The surface covered by the starting nanobody ran from a loop near the target's N-terminus, across a short helix and an acidic stretch with its adjoining loop, to a helix near the C-terminus. The target was an HTH LytTR-type domain-containing protein from Runella sp., possibly represented here by a single domain. All structures and binding outcomes below were computed, and none was measured.

Target sequence: MIALTQPNLPAFTQLSLLGGHVRIDFCDIVFIEGQGNYTKFHTREGQRILTSKSLSFYRETLPAEFLRVHKSYFVNSLFIKALDKEVVLLTNEVSIPVSRRRRREIKLQTSLQKI

Starting nanobody: QVQLQESGGGLVQAGGSLRLSCAASGRVNKIFAMGWFRKAPGKEREFVAAIRLLVGETYYADSVKGRFAFSRDNAKNTVYLQMNSLKPEDTAVYYCVARGNPEGSFRREDKYDYWGQGTQVTVSS

In silico complex, binder last:
């Protein structure tokens, strides 16, 4: 869900993008993709939102449910369907590569967040 | 980085109700879970309740289960603890707590990085 709201204030469950013109619930973000100095957000409803900040910028704003699985990707663990050595399969059938270096961290973090 | 402000404490008769509030500010999007601990005179500080913010899962101490319940207002970055059927044994200072790290039991006080100043709840006979 995207709405124009008061810009720049952090919120429990929402991310503010594009100078506050777009606010997205964390639960609606499926995965996040870095492309050089830009970041693309992939939402549950299929929307793609491009920002002019790098993926690393968002590391400080994302809750622990978002796992850095690759240098170019964060994945929302709420949408993980399956985890393999080389890929994470998401509930929307997208496969995201997992770097070898990050494999252990993902395994640990998904184990700690199970409900 | 995260500041917590409690309110809603006070004096109430046994059997009565109070609602505690905890408003979070700062880097609130990094919070994994929030909760409450309480300290009564002559007792160790003890776990009361916790909520995992993003998914809404709640955890309660056995002594309060069925009497205390979470609610929240995400627009105000605030969680509430509704305390019903209060007993004199519930008399304590109640501390709002928050943690960013998902590791470890929600019941362990050493896992919570952020603590409010506390609010006094007094339940008279």
């Amino acid at each position: 869900m995207i709405a124009l709201t008061q810009p720049n204030l952090p919120a429990f469950t929402q991310l503010s993008l594009l100078g506050g013109h777009v606010r997205i619930d964390f639960c609606d973000i499926v995965f996040i993709e870095g492309q050089g100095n830009y970041t693309k957000f992939h939402t549950r409803e299929g929307q793609r939102i491009l920002t002019s900040k790098s993926l690393s910028f968002y590391r400080e704003t994302l809750p622990a449910e978002f796992l850095r699985v690759h240098k170019s990707y964060f994945v929302n663990s709420l949408f993980i369907k399956a985890l393999d050595k080389e890929v994470v399969l998401l509930t929307n059938e997208v496969s995201i590569p997992v770097s070898r270096r990050r494999r252990r961290e993902i395994k640990l973090q998904t184990s700690l967040q199970k409900i | 980085q995260v500041q917590l402000q409690e309110s809603g404490g006070g004096l109430v008769q046994a059997g009565g109700s109070l609602r505690l509030s905890c408003a979070a500010s700062g880097r609130v999007n990094k919070i994994f879970a929030m909760g409450w601990f309480r300290k009564a005179p002559g007792k160790e500080r003890e776990f009361v309740a916790a909520i995992r913010l993003l998914v809404g899962e709640t955890y309660y101490a056995d002594s309060v289960k069925g009497r205390f319940a979470f609610s929240r207002d995400n627009a105000k970055n605030t969680v509430y603890l509704q305390m019903n059927s209060l007993k004199p044994e519930d008399t304590a200072v109640y501390y709002c707590v928050a943690r960013g790290n998902p590791e470890g039991s929600f019941r362990r006080e050493d896992k919570y990085d952020y603590w409010g100043q506390g609010t006094q709840v007094t339940v008279s006979s």

Residues were numbered sequentially along each chain, without an antibody numbering scheme. The binder's CDR1, CDR2 and nearby framework gathered around target Phe12. CDR1 also met target Arg59 through Leu62, CDR2 reached Phe26 and Glu65, and CDR3 touched Ala64 and Leu112. Every mutation was made in the binder, and each trial was compared with the reference, the best design up to that point.

Trial 1 changed Pro102 to Leu and Phe106 to Leu in CDR3. The proline had rested against target Ala64, while the phenylalanine had no lasting contact. The ranking was essentially unchanged, and the starting design remained the reference. Leu102 reached target Gln113 as well as Ala64, and Leu106 stayed clear. Binder Leu54 picked up target Thr13, but binder Asn77 lost its hydrogen bond to the Pro10 backbone, so gains and losses may have cancelled.

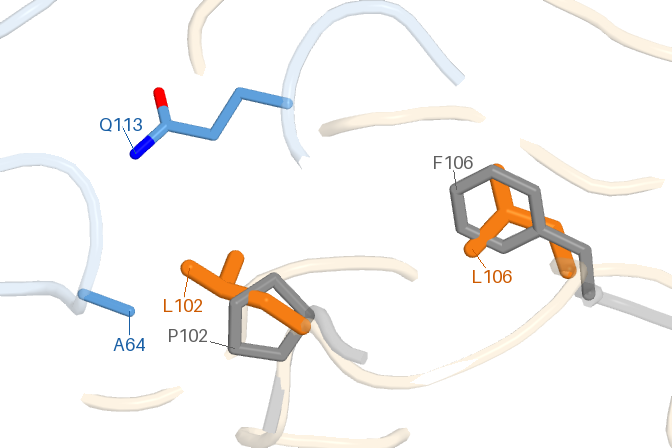
Pro102 to Leu and Phe106 to Leu near target Ala64 and Gln113, with old side chains gray, new ones orange and target residues blue. Here and below, any dashes link polar atoms that lie close in one sampled model; the text counts only contacts that most of the models share.

Trial 2 combined Lys30 to Thr with Ile31 to Asp. The lysine had hydrogen-bonded to the backbone of target Arg59 and Leu62 and lain against Glu60 and Thr61; the isoleucine only grazed Phe12. The variant ranked far lower, with no reliable binding position. Threonine was probably too short to replace lysine's bonds, and aspartate added negative charge near an acidic surface.

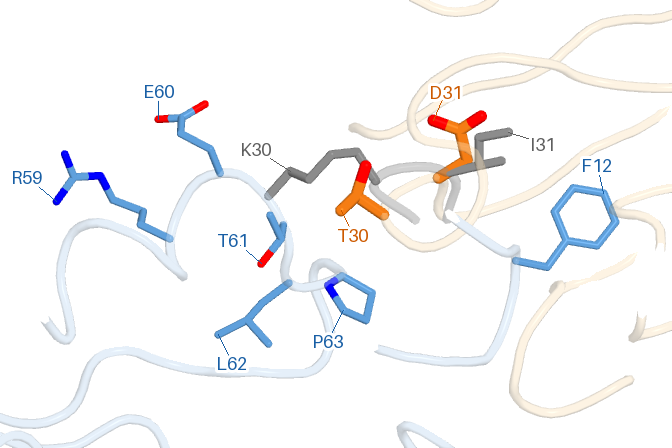
Lys30 to Thr and Ile31 to Asp, overlaid on the reference pose near target Phe12 and Arg59 through Pro63.

Trial 3 made four mutations: Gly26 to Val, Asn29 to Asp, Ile31 to Leu and Arg52 to Phe. Gly26 and Ile31 had brushed target Pro10 and Phe12, respectively. Asn29 had touched target Pro10, Phe26 and Thr61, bonding to the Thr61 backbone. Arg52 had formed a salt bridge with Glu65 and a hydrogen bond to the Gln113 backbone. A large predicted loss followed, and the complex could not be placed confidently. Removing both asparagine's hydrogen-bond donor and arginine's charge was a plausible cause.

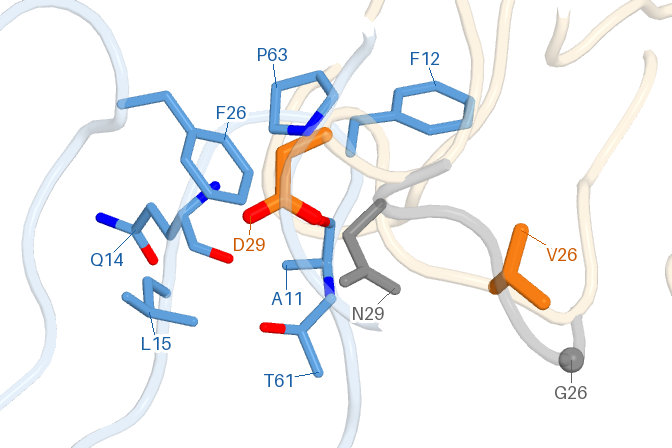
Asn29 to Asp and Gly26 to Val, superimposed on the reference pose beside target Phe12, Phe26 and Thr61.

Trial 4 paired Gly26 to Asp, at the fringe of target Pro10, with Leu53 to Lys, where leucine had leaned on target Phe12. Predicted affinity fell steeply, and no dependable pose emerged. A charge in the greasy cluster around Phe12 may have been costly, as may the loss of glycine's flexibility.

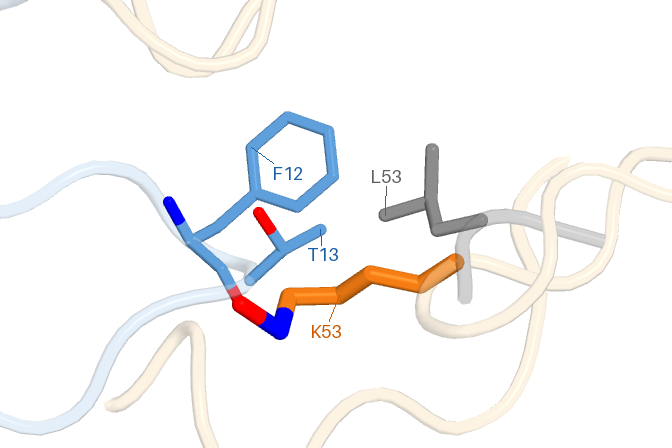
Leu53 to Lys beside target Phe12 and Thr13.

Trial 5 introduced Gly26 to Asp, Lys30 to Arg, Arg52 to Asn and Gly100 to Phe. The glycines had skimmed target Pro10 and Ala64, while Lys30 had held the target backbone and Arg52 had paired with Glu65. This design ranked much worse and lacked a trustworthy pose. Arg30 preserved a positive charge in a different shape, but Asn52 could not form a salt bridge; either could have contributed.

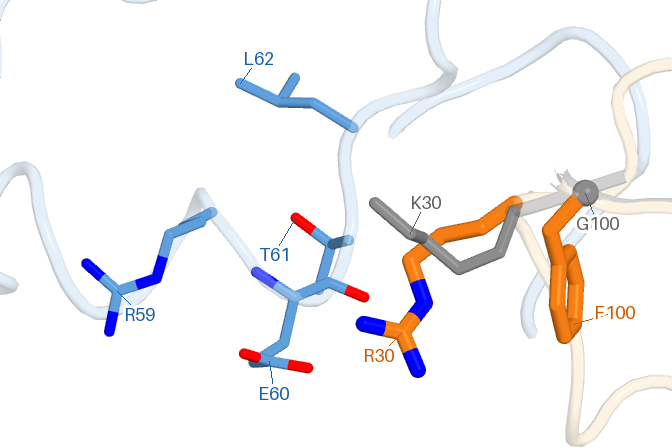
Lys30 to Arg and Gly100 to Phe, placed on the reference pose by target Arg59 through Leu62.

Trial 6 tested Gly26 to Pro and Leu54 to Ile. The glycine had lain just within reach of target Pro10, and the leucine had contacted target Phe26, Cys27, Glu65 and Leu78. The pair was predicted to impair binding. Pro26 made no stable contact, and Ile54 exchanged Cys27 and Leu78 for Pro63. Binder Asn74 gained a bond to target Thr13, but binder Ala24 left Phe12, Arg27 lost its salt bridge with Glu60, and Arg52 released the Gln113 backbone. A stiffer CDR1 or isoleucine's different branching may have shifted the fit.

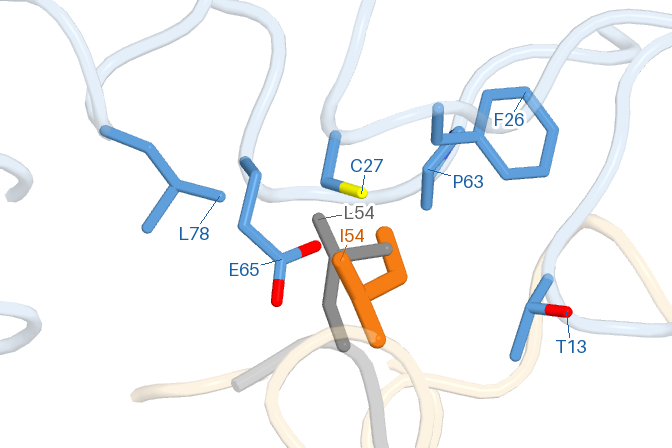
Leu54 to Ile among target Phe26, Cys27, Pro63, Glu65 and Leu78.

Trial 7 changed Arg52 to Tyr and Val55 to Ile. The arginine had engaged target Glu65 and Gln113, and the valine had sat against Leu78. The design ranked far below the reference, its placement uncertain. Losing the salt bridge seemed a likelier cause than slightly enlarging the valine.

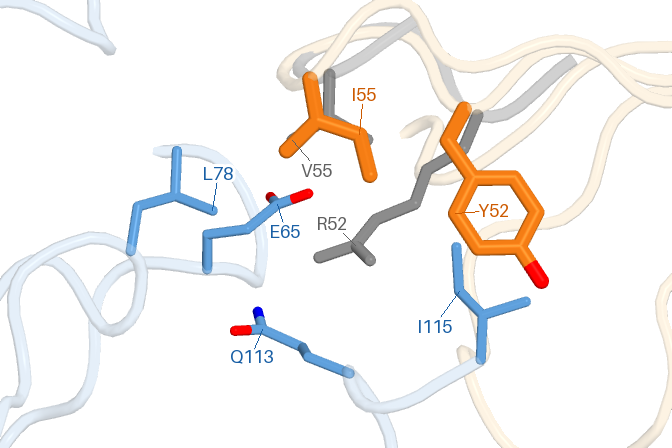
Arg52 to Tyr and Val55 to Ile near target Glu65, Leu78 and Gln113.

Trial 8 brought together Gly26 to Tyr, Lys30 to Thr, Ile31 to Tyr and Gly100 to Trp. Only Lys30 had been firmly engaged, along target Arg59 through Leu62; the others had marginal contacts with Pro10, Phe12 and Ala64. The predicted loss was large, with no convincing complex. The bulky rings may have crowded the loops while threonine gave up lysine's reach.

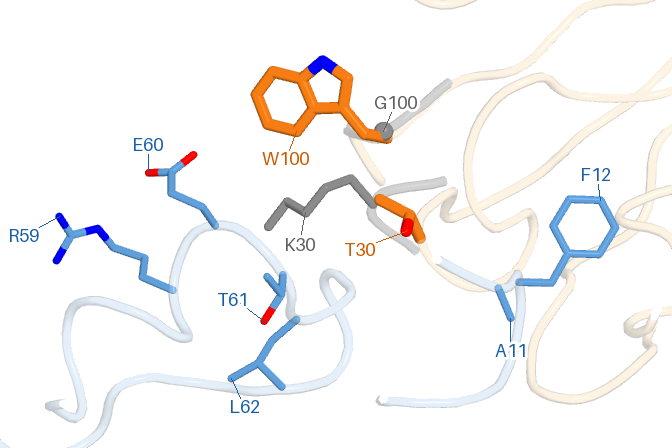
Lys30 to Thr and Gly100 to Trp, overlaid on the reference pose near target Phe12 and Arg59 through Leu62.

Trial 9 comprised Gly26 to Ser, Asn29 to Leu, Arg52 to Leu and Leu53 to Phe. Their original partners on the target included Pro10, Thr61, Glu65 and Phe12, respectively. Predicted affinity fell sharply, and the binder found no reliable seat. Leucine could supply neither Asn29's hydrogen bond nor Arg52's charge, which probably mattered, although no mutation was isolated.

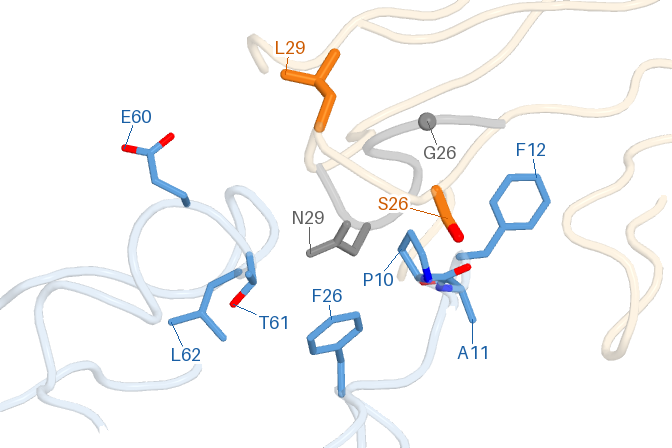
Asn29 to Leu and Gly26 to Ser, set on the reference pose beside target Pro10, Phe12, Phe26 and Thr61.

Trial 10 made Val28 to Ser and Glu57 to Met. The valine had nestled against target Pro10, Ala11 and Phe12, whereas the glutamate scarcely reached Ile115. The variant ranked much lower and gave no credible pose. A small polar serine likely covered that nonpolar loop poorly, though an effect of methionine could not be excluded.

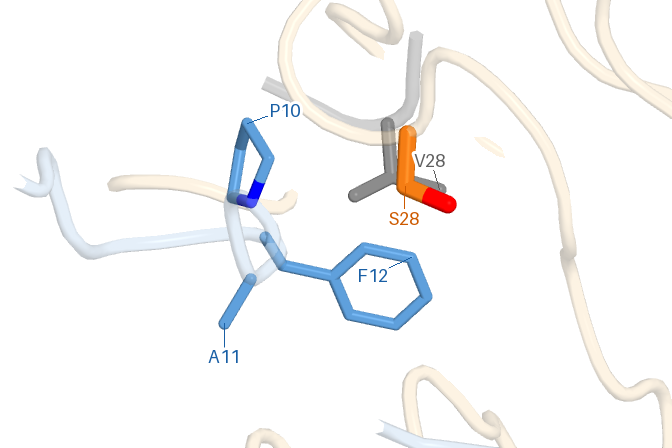
Val28 to Ser against target Pro10, Ala11 and Phe12.

Trial 11 applied Lys30 to Tyr, Leu53 to Tyr, Leu54 to Tyr and Glu57 to Met. Lys30 had bonded to the target backbone, the leucines had covered target Phe12 and the Phe26 patch, and Glu57 had brushed Ile115. Together they were predicted to impair binding severely, leaving the pose unresolved. Rigid tyrosine rings may not have fitted spaces occupied by more adaptable side chains.

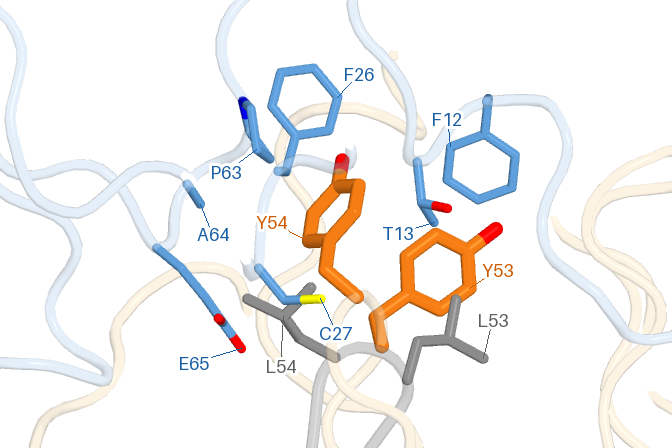
Leu54 to Tyr and Leu53 to Tyr near target Phe12, Phe26, Cys27 and Glu65.

Trial 12 joined Asn29 to Ile with Leu54 to Lys. Both original residues had touched target Phe26, and Asn29 had also bonded to the Thr61 backbone. The result ranked far worse, without a secure placement. The swap put a nonpolar group at a hydrogen-bonding site and a charge on a largely hydrophobic patch, and either might have been responsible.

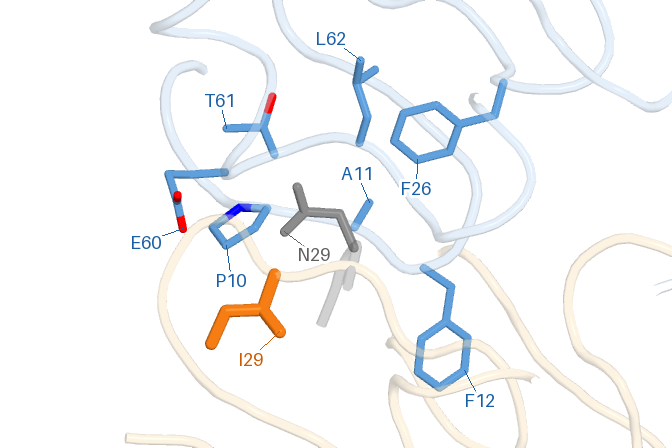
Asn29 to Ile, superimposed on the reference pose among target Pro10, Phe26 and Thr61.

Trial 13 changed Met34 to Ile and Gly104 to Ser. The methionine had contacted target Phe12, and the glycine had no persistent partner. Predicted affinity rose, and this design became the reference. Ile34 kept the Phe12 contact. Ser104 hydrogen-bonded to the backbone of target Leu112 through both its own backbone and its side chain, and touched Lys114. Binder Arg27 and Asn29 gained bonds to the Glu60 backbone, while Lys30 let go of Thr61 and Arg52 lost its Gln113 bond. The added CDR3 anchor may explain the gain, but Ile34 could also have helped.

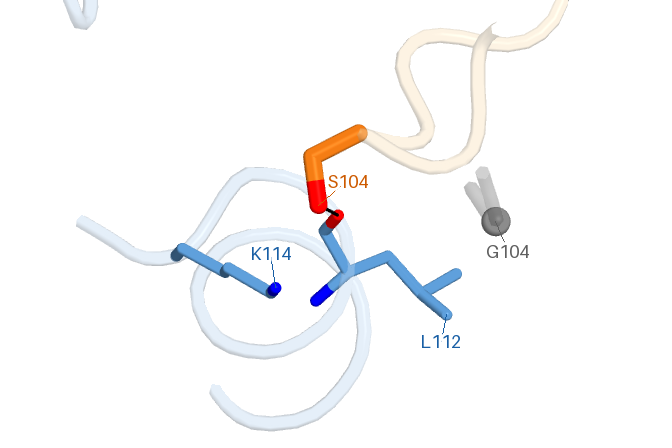
Gly104 to Ser beside target Leu112 and Lys114, with the earlier binder laid onto the new pose.

Trial 14 tested Lys30 to His and Phe32 to His on the new reference. Lys30 had still bonded to the backbone of target Arg59 and Leu62, and Phe32 had lain against Glu65. The design ranked lower and was set aside. His30 reached only Glu60, bonding to its backbone. His32 hydrogen-bonded to Glu65, but binder Arg52 lost its salt bridge there, Asn29 left Pro10, and Ser104 lost its side-chain bond to Leu112. The histidines' bonds apparently did not compensate.

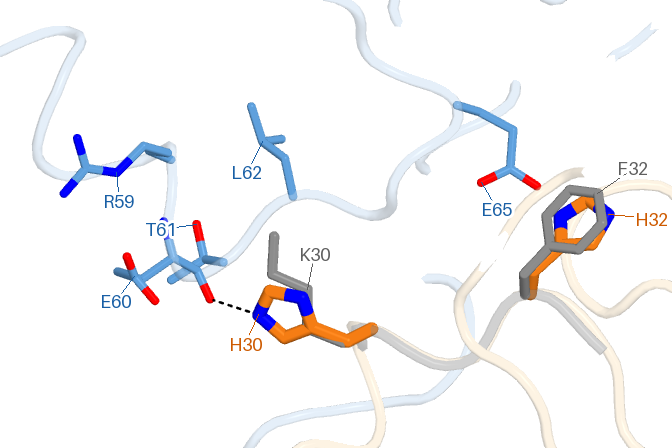
Lys30 to His and Phe32 to His near target Arg59 through Leu62 and Glu65.

Trial 15 combined Arg27 to Gly, Lys30 to Trp, Ile34 to Thr and Arg52 to Gly. The arginines had formed salt bridges with target Glu60 and Glu65, Lys30 had gripped the backbone between them, and Ile34 had touched Phe12. A large predicted loss resulted, with no well-defined complex. Stripping so much positive charge from opposite an acidic stretch was the likeliest reason.

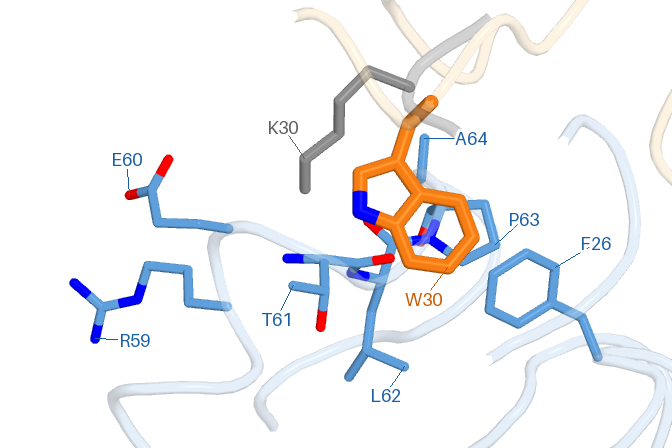
Lys30 to Trp, overlaid on the reference pose by target Phe26 and Arg59 through Ala64.

Trial 16 made Val55 to Ile, Asn101 to Ala, Pro102 to Leu and Phe106 to Leu. Val55 had contacted target Leu78, and Pro102 had touched Ala64 and Gln113; the other two had no regular partner. The variant ranked higher and became the reference. Leu102 spread across target Ala64, Glu65, Gln109, Leu112 and Gln113. Ile55 only grazed Leu78, Ala101 brushed Ala64, and Leu106 remained unengaged. Binder Ser104 settled against Leu112 but lost its side-chain bond and its Lys114 contact, and binder Glu103 left Leu112. Leu102's broader contact was a plausible cause, but both CDR3 leucines had been neutral in trial 1, so any benefit seemed to depend on the other mutations present.

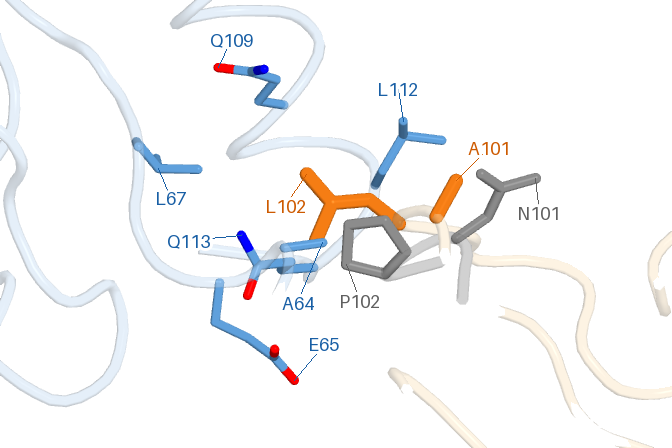
Pro102 to Leu and Asn101 to Ala near target Ala64, Glu65, Gln109, Leu112 and Gln113.

The trial 16 design was the best overall, ranking far higher than the start, with a confidently modelled interface. It carried Met34 to Ile and Gly104 to Ser from trial 13, plus Val55 to Ile, Asn101 to Ala, Pro102 to Leu and Phe106 to Leu.

Final nanobody: QVQLQESGGGLVQAGGSLRLSCAASGRVNKIFAIGWFRKAPGKEREFVAAIRLLIGETYYADSVKGRFAFSRDNAKNTVYLQMNSLKPEDTAVYYCVARGALESSLRREDKYDYWGQGTQVTVSS

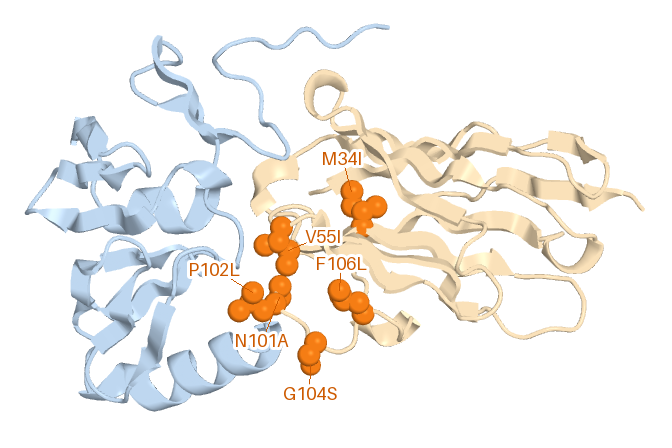
The whole final complex, with the target pale blue, the binder pale orange and side chains differing from the start as orange spheres.

The predictions favored a nonpolar cradle for target Phe12, built from binder Ala24, Val28, Ile34, Leu53 and Val79, with Asn77 bonding to the neighboring target backbone. They favored leucine at binder position 54 against target Phe26 and Cys27. Along the acidic stretch they favored long, positive side chains, with binder Arg27 facing Glu60, Arg52 facing Glu65 and Lys30 bonding to the backbone, supported by the amide of Asn29. The room for gain appeared mainly in CDR3, where the best design set Leu102 and a small Ser104 against the target's C-terminal helix.

Every variant that replaced binder Gly26, Asn29, Lys30, Arg52, Leu53 or Leu54 ranked lower, although mutations always came in groups and individual blame remained an inference. On that evidence, the predictions favored keeping those residues, and avoiding charges in the hydrophobic patches, bulky rings in the tightly fitted loops, and the loss of positive charge opposite target Glu60 and Glu65.